Side-chain changes in a minibinder against a GNAT family acetyltransferase

The target was an acetyltransferase (GNAT) family protein from Betaproteobacteria.

Target sequence: MSAQLDPSHLSTRLIESTQDWQQFDKLLRTYAATDLDQPHLSSIWKDLDDLPARYGPPHGAAFLLIAQSNTDLEAEVIGCGALASTKMQGACEIKRLFIQPAFRGQGGSKVLIRDLLEKAQAEGYDQAVLSTWQSNSTGLALYQALGFLPVPSFKSHPNSELIFLGRSLRATDAHTSP

Starting binder sequence: MVEKKKIILQAYRRDEDGNRDLVVLGRLDYERDGDKVTIKRLYVFAKDNPEDMEELLKLMREALEELRR

The two are predicted to dock like this:
């Protein structure tokens, strides 16, 4: 499989402008249509009612994933990811990770998660958590490489094949850093 | 054997600068068992405006025609 921008530089942009929020909205609707098995069961629709309320300051953040070819100065928005507060004091949840299928397999998820973790630490969170399907072996390997370990469930979901992972954001917990 | 399938209902829209922008308007989930097709669920992702809904209806009609072939 060949990428559309080959080779490319991947980076993120913090979502701040109205245009950025509109891009995020569009990416999340694509995510719901393409990646969710049962979109009607997802909490994504509540998020879409007011994305800045959930993922904007002061307790949330979201990023667009940007691809830029070494031979072309044009940048393309190819994905997104977000963090939001949880009911667990000191913990944020990383969620809404999506990359357009044509750009997968190029390290984009790693770039997004690293920037989200850095943002979460800067916002004062002690822990980042996420959930993923048990069948998502590629994602599980990536999260483990980024220092995520199994944790107790922090939310309920109608289909219980979700696996719950967490990682410390404290500077002194060196063994959780890849 | 029953096969679970989906069709992504999407359209291109031009933004204010004339650039093409791909918009996902809906998704049709169905099952196929040989020659039999069973519609299971239609998801509407379109924002609340008549133009998007009209395009979704057109795309759905086209999808149903394809399923009958």

All structures and binding effects reported here were computed, not measured.

Round 1 put tyrosine in place of the binder's Asp21, and the variant was predicted to gain affinity. A salt bridge to target Lys26 gave way to packing against that lysine, and contacts appeared elsewhere with target Gln19, Gln23 and Glu76. The larger side chain may have been worth more than the charge. This design became the incumbent, the basis for further changes.

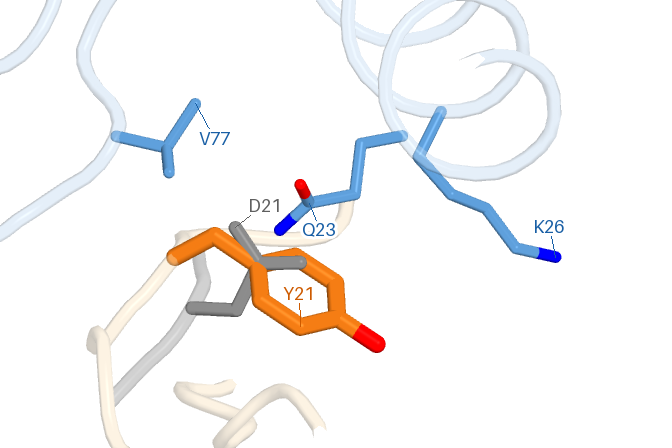
Tyrosine (orange) in place of Asp21 (gray, overlaid on the new pose), with target Gln23, Lys26 and Val77 (blue). Dashes in these pictures mark polar contacts in a single prediction; the text goes by what most predictions agree on, which may be fewer bonds.

With asparagine in place of Asp15 in round 2, binding was expected to increase. Both side chains touched target Gln19 and hydrogen-bonded to target Gln23, so their own contacts hardly explained the gain, although binder Tyr21 now also packed against that Gln23. The change was kept.

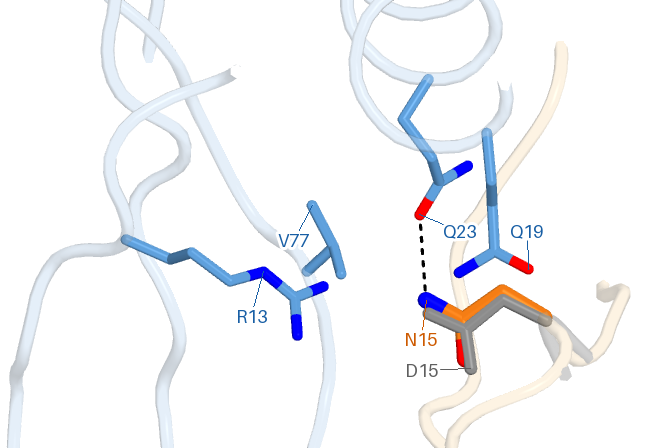
Asparagine in place of Asp15, with target Arg13, Gln19, Gln23 and Val77.

In round 3, methionine in place of Leu22 and glutamine in place of Tyr43 appeared unfavorable to predicted binding and were dropped. Methionine lost the backbone hydrogen bond to target Gln100 and only grazed it. Glutamine still reached target Pro39 but gave up tyrosine's packing and hydrogen bond with target His40. Either loss could have been responsible.

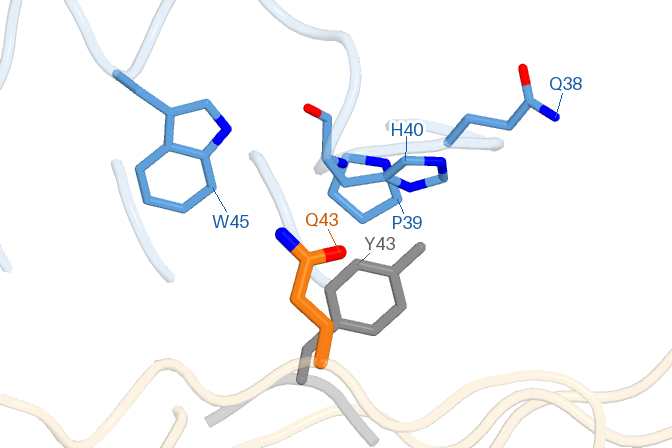
Glutamine in place of Tyr43, with target Gln38, Pro39, His40 and Trp45.

Under arginine in place of Tyr12 and glutamate in place of Tyr21, modelled binding in round 4 was severely impaired. Tyr12 had packed against and hydrogen-bonded to target Glu76, whereas arginine found no stable partner despite its complementary charge. Glutamate formed a salt bridge with target Lys26 and a hydrogen bond with target Gln23, making arginine the likelier cause. The incumbent stood.

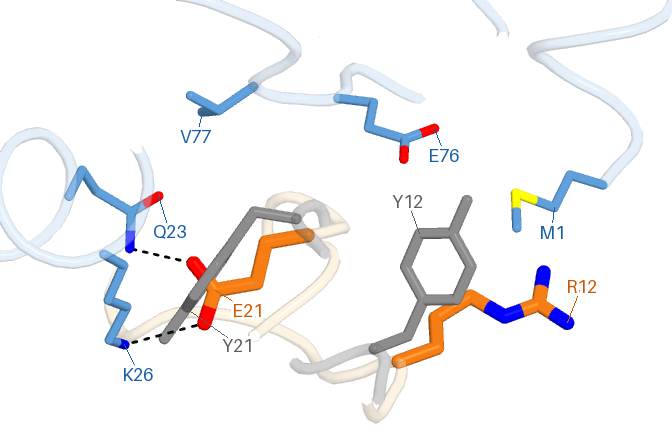
Glutamate in place of Tyr21 and arginine in place of Tyr12, with target Gln23, Lys26 and Glu76.

Round 5 combined leucine in place of Asn19, glutamate in place of Tyr21, isoleucine in place of Leu42 and arginine in place of Ala46. Together they were predicted to render the binder more potent, and all were carried forward. Leu19 extended its position's packing from target Ala75 to Val77, a suitable nonpolar pairing. Glu21 formed a salt bridge with target Lys26, and Arg46 formed one with target Asp25 while lying near the like-charged target Arg29. Binder position 42 made no lasting contact before or after. No single change could be credited, but the acceptance of Glu21 again implicated Arg12 in round 4.

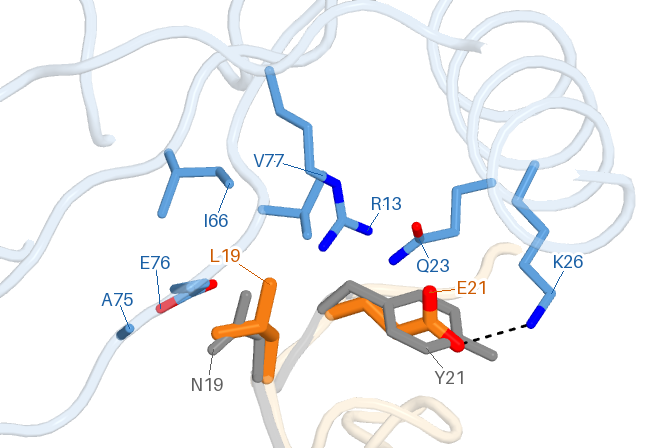
Glutamate in place of Tyr21 and leucine in place of Asn19, with target Lys26, Ala75 and Val77.

In round 6, proline in place of Leu19 likely lost to the incumbent on computed binding, by a wide margin. Packing against target Ala75 and Val77 vanished, as did the contacts of binder Tyr12 and Arg14 with target Glu76 and Glu74. Proline restricts the backbone and lacks an amide hydrogen, so it may also have distorted the binder's second strand.

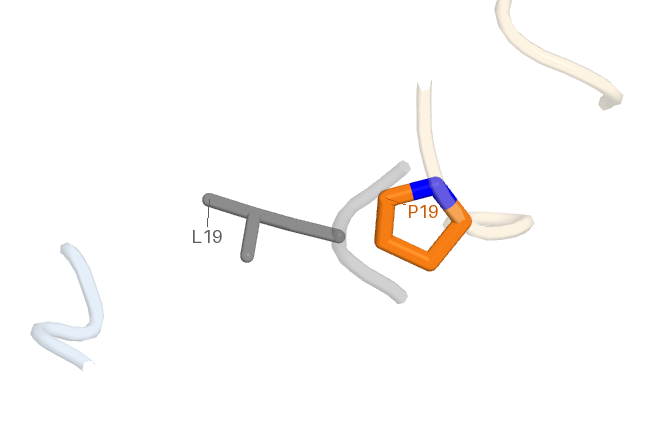
Proline in place of Leu19, with the old binder overlaid on the new pose.

Round 7 put phenylalanine in place of Tyr12, valine in place of Arg14, tryptophan in place of Arg20 and asparagine in place of Leu22. The variant was predicted to lose much affinity and was discarded. It could not be placed reliably on the target, leaving its contacts unknown and the cause unresolved. In the incumbent, Tyr12 and both arginines had engaged the acidic patch of target Glu74 and Glu76, and Leu22 had rested against target Gln100. Binder Arg20 had also paired backbone to backbone with target Ala75 and Val77.

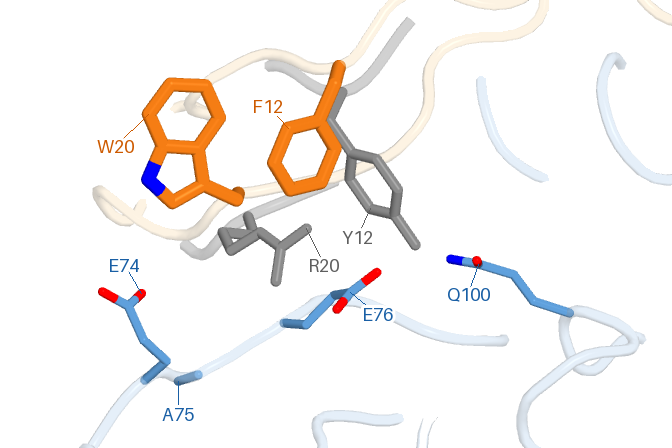
Tryptophan in place of Arg20 and phenylalanine in place of Tyr12, overlaid on the earlier pose, with target Glu74, Ala75, Glu76 and Gln100.

With leucine in place of Ile8 and lysine in place of Leu19 in round 8, binding was expected to fall far below the incumbent's. Leu8 retained target Thr34 but lost Ala33, while Lys19 left target Ala75 and Val77 and merely brushed Glu74. The binder shifted, and its Tyr12 and Arg14 contacts disappeared again. This suggested a need for nonpolar packing at position 19, though neither change was isolated.

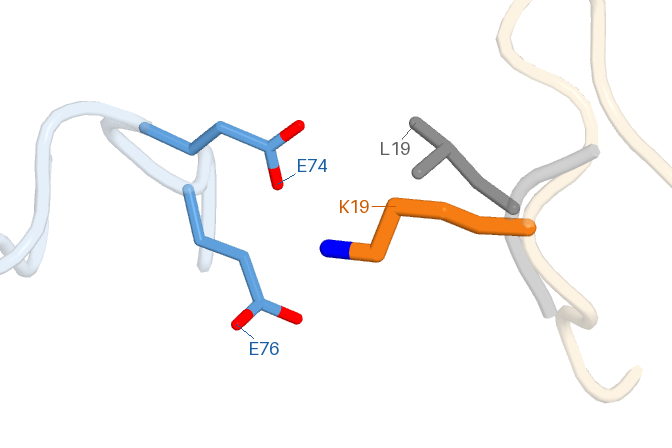
Lysine in place of Leu19, with the old binder overlaid on the new pose, beside target Glu74 and Glu76.

In round 9, serine in place of Glu16 and asparagine in place of Arg27 seemed highly unfavorable to modelled binding and were rejected. Arginine had hydrogen-bonded to the target backbone at Ala33, Leu36 and Asp37 and lain against Pro39; the shorter asparagine reached only Ala33. Serine scarcely met target Gln19, against which glutamate had packed.

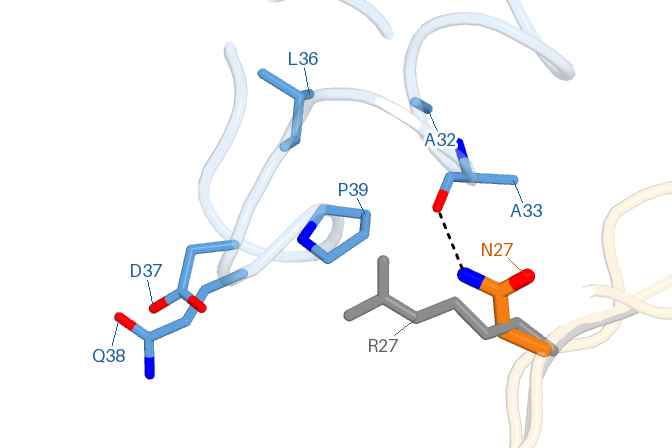
Asparagine in place of Arg27, with target Ala33, Leu36, Asp37 and Pro39.

Under serine in place of Glu16 alone, predicted binding in round 10 was roughly preserved, and the incumbent remained. This loop position exchanged packing against target Gln19 for a hydrogen bond to it. Its tolerance pointed to the loss of binder Arg27 as the main cost in round 9.

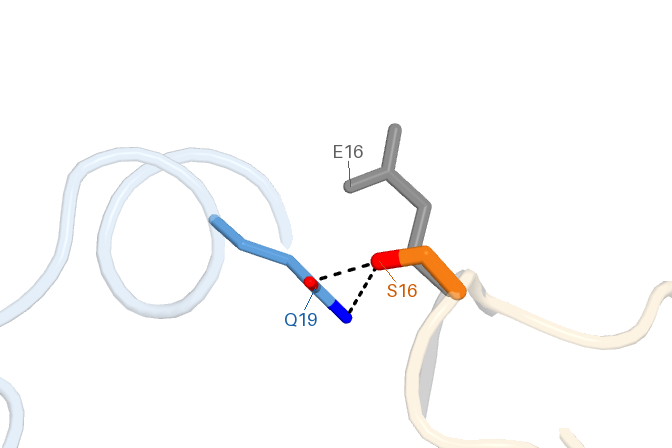
Serine in place of Glu16, with target Gln19.

In round 11, aspartate in place of Glu21 was computed to render the binder far less potent and was not kept. Packing and the salt bridge with target Lys26 survived, but binder Tyr12 lost target Glu76 and binder Asp17 lost target Arg13. Reaching the lysine with a shorter side chain may have strained neighboring contacts, consistent with the benefit of replacing aspartate in round 1.

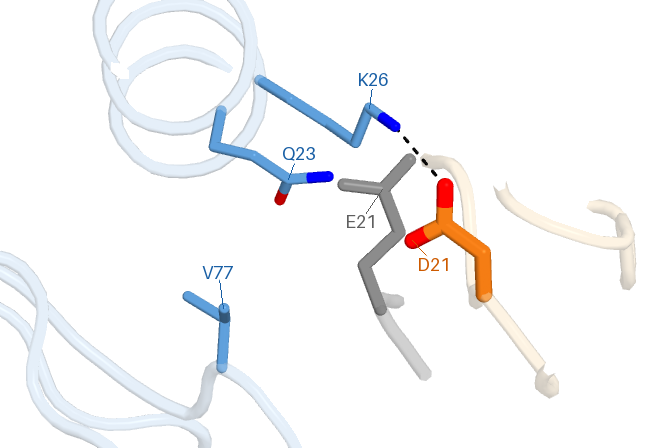
Aspartate in place of Glu21, with target Gln23, Lys26 and Val77.

In round 12, glutamate in place of Asp17 together with threonine in place of Val24 likely won on predicted binding, giving a new incumbent. Glu17 kept the salt bridge to target Arg13 without aspartate's closeness to the like-charged target Asp20. Valine had packed against target Arg29, Thr30 and Ala33; the similarly sized threonine contacted only Thr30 but added a hydrogen bond. Elsewhere, hydrogen bonds formed to target Gln23 and Gln100, while binder Arg46 lost its salt bridge. Reduced repulsion or better polar pairing could each have helped.

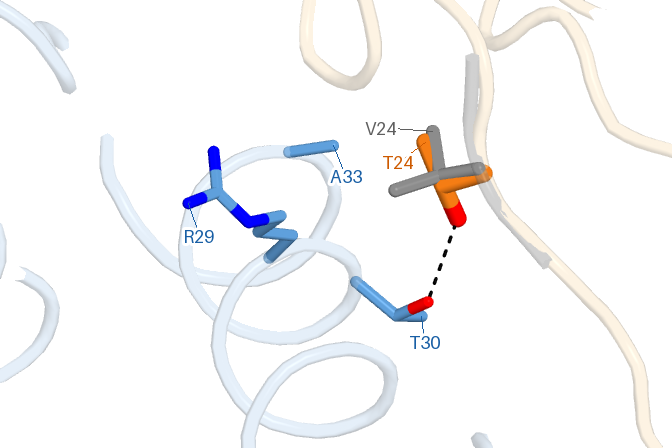
Threonine in place of Val24, with target Arg29, Thr30 and Ala33.

Round 13 put proline in place of Arg41, and the variant was predicted to lose affinity relative to the incumbent. Packing against target His40 was lost, and proline may additionally have disturbed the binder's third strand.

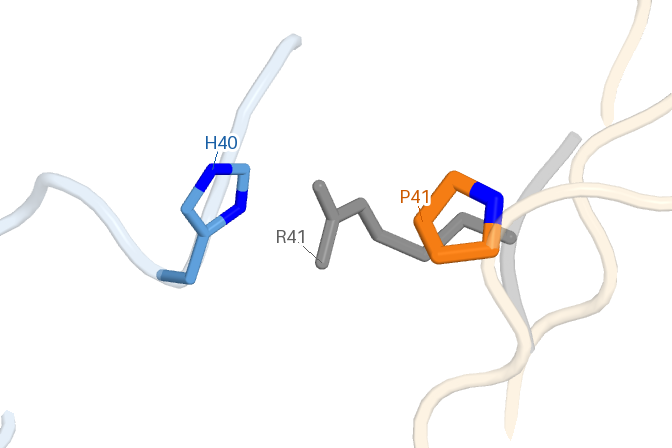
Proline in place of Arg41, with target His40.

With methionine in place of Phe45 in round 14, binding was expected to stay about level. Methionine reproduced the packing against target Arg29, Ala33 and Trp45 and the backbone hydrogen bond to Arg29, suggesting that nonpolar bulk sufficed without a ring. The incumbent kept phenylalanine.

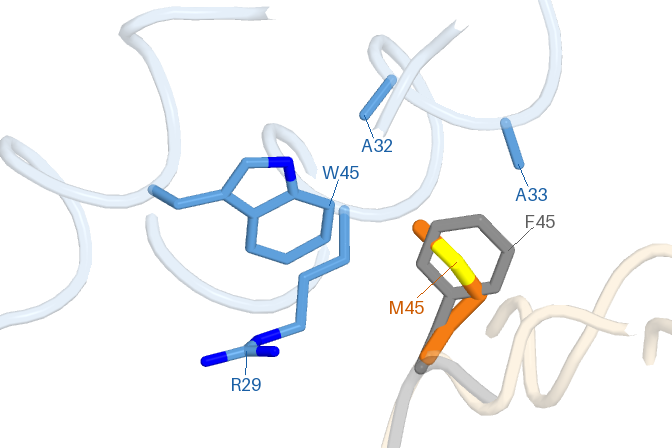
Methionine in place of Phe45, with target Arg29, Ala32, Ala33 and Trp45.

In round 15, arginine in place of Glu21 and valine in place of Leu22 appeared strongly unfavorable to computed binding and were dropped. No trustworthy arrangement of the complex emerged. Arginine might have repelled target Lys26, glutamate's former partner, and valine might have weakened leucine's hold on target Gln100, but neither idea could be checked against contacts.

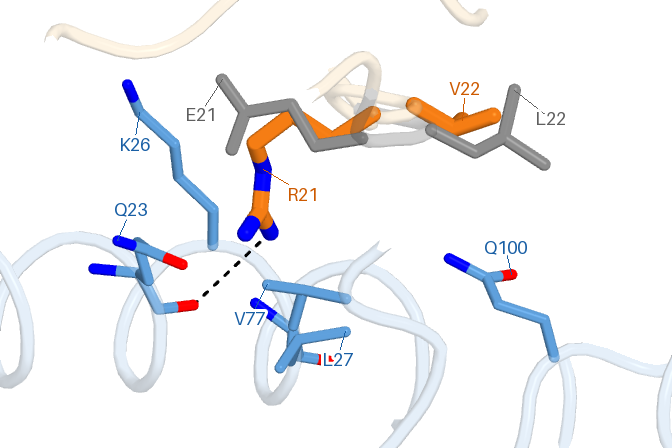
Arginine in place of Glu21 and valine in place of Leu22, with target Gln23, Lys26 and Gln100.

Under phenylalanine in place of Tyr12 and glutamine in place of Glu21, modelled binding in round 16 was approximately preserved, and the incumbent stayed. Lacking the hydroxyl, Phe12 lost the hydrogen bond to target Glu76 and made only marginal contact. Gln21 gave up the salt bridge but packed against target Gln23, Lys26 and Val77 and hydrogen-bonded to the Gln23 backbone. Neither hydroxyl nor charge seemed essential, although opposing effects could have cancelled.

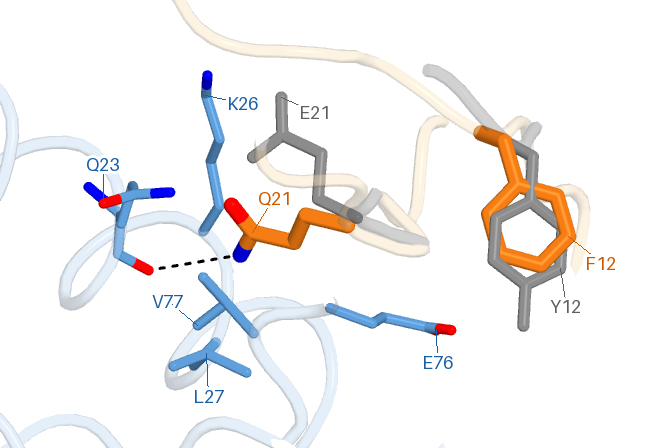
Glutamine in place of Glu21 and phenylalanine in place of Tyr12, with target Gln23, Lys26, Glu76 and Val77.

The best design overall came from round 12 and differed from the start by Asn15, Glu17, Leu19, Glu21, Thr24, Ile42 and Arg46. It was predicted to bind far better than the starting binder, through a confidently modelled interface.

Final binder sequence: MVEKKKIILQAYRRNEEGLRELVTLGRLDYERDGDKVTIKRIYVFRKDNPEDMEELLKLMREALEELRR

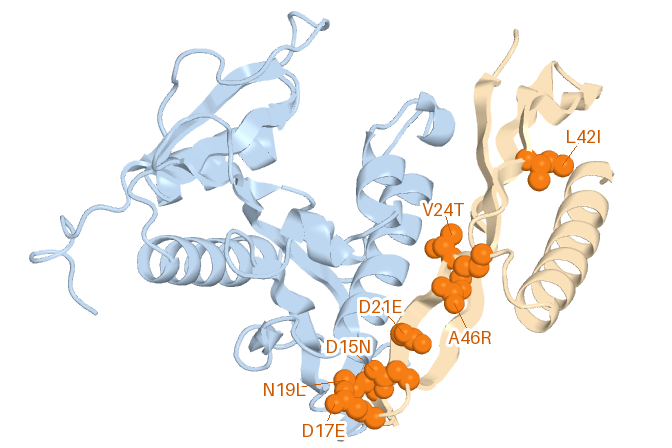
The final complex, with the target pale blue, the binder pale orange and side chains differing from the start as orange spheres.

The predictions favored an interface built around the binder's second strand. There, nonpolar Leu19 covered target Ala75 and Val77, Arg20 paired with their backbone, Leu22 met target Gln100, and the long Arg27 donated hydrogen bonds to the target backbone at Ala33, Leu36 and Asp37. Beside target Lys26, binder position 21 favored more reach than aspartate offered: tyrosine and glutamate each surpassed it, and glutamine was tolerated in a paired change. Asparagine was preferred to aspartate at binder position 15, while Glu17 and Thr24 were favored as a pair. The models also supported retaining binder Arg41 and probably Tyr43 against target His40, Arg14 by target Glu74, an aromatic residue at position 12 and a large nonpolar one at 45.

The predictions disfavored proline at binder positions 19 and 41 and aspartate at 21. On the less direct evidence of combined changes, they also argued against shortening Arg27 and against positive charge at binder positions 12, 19 and 21.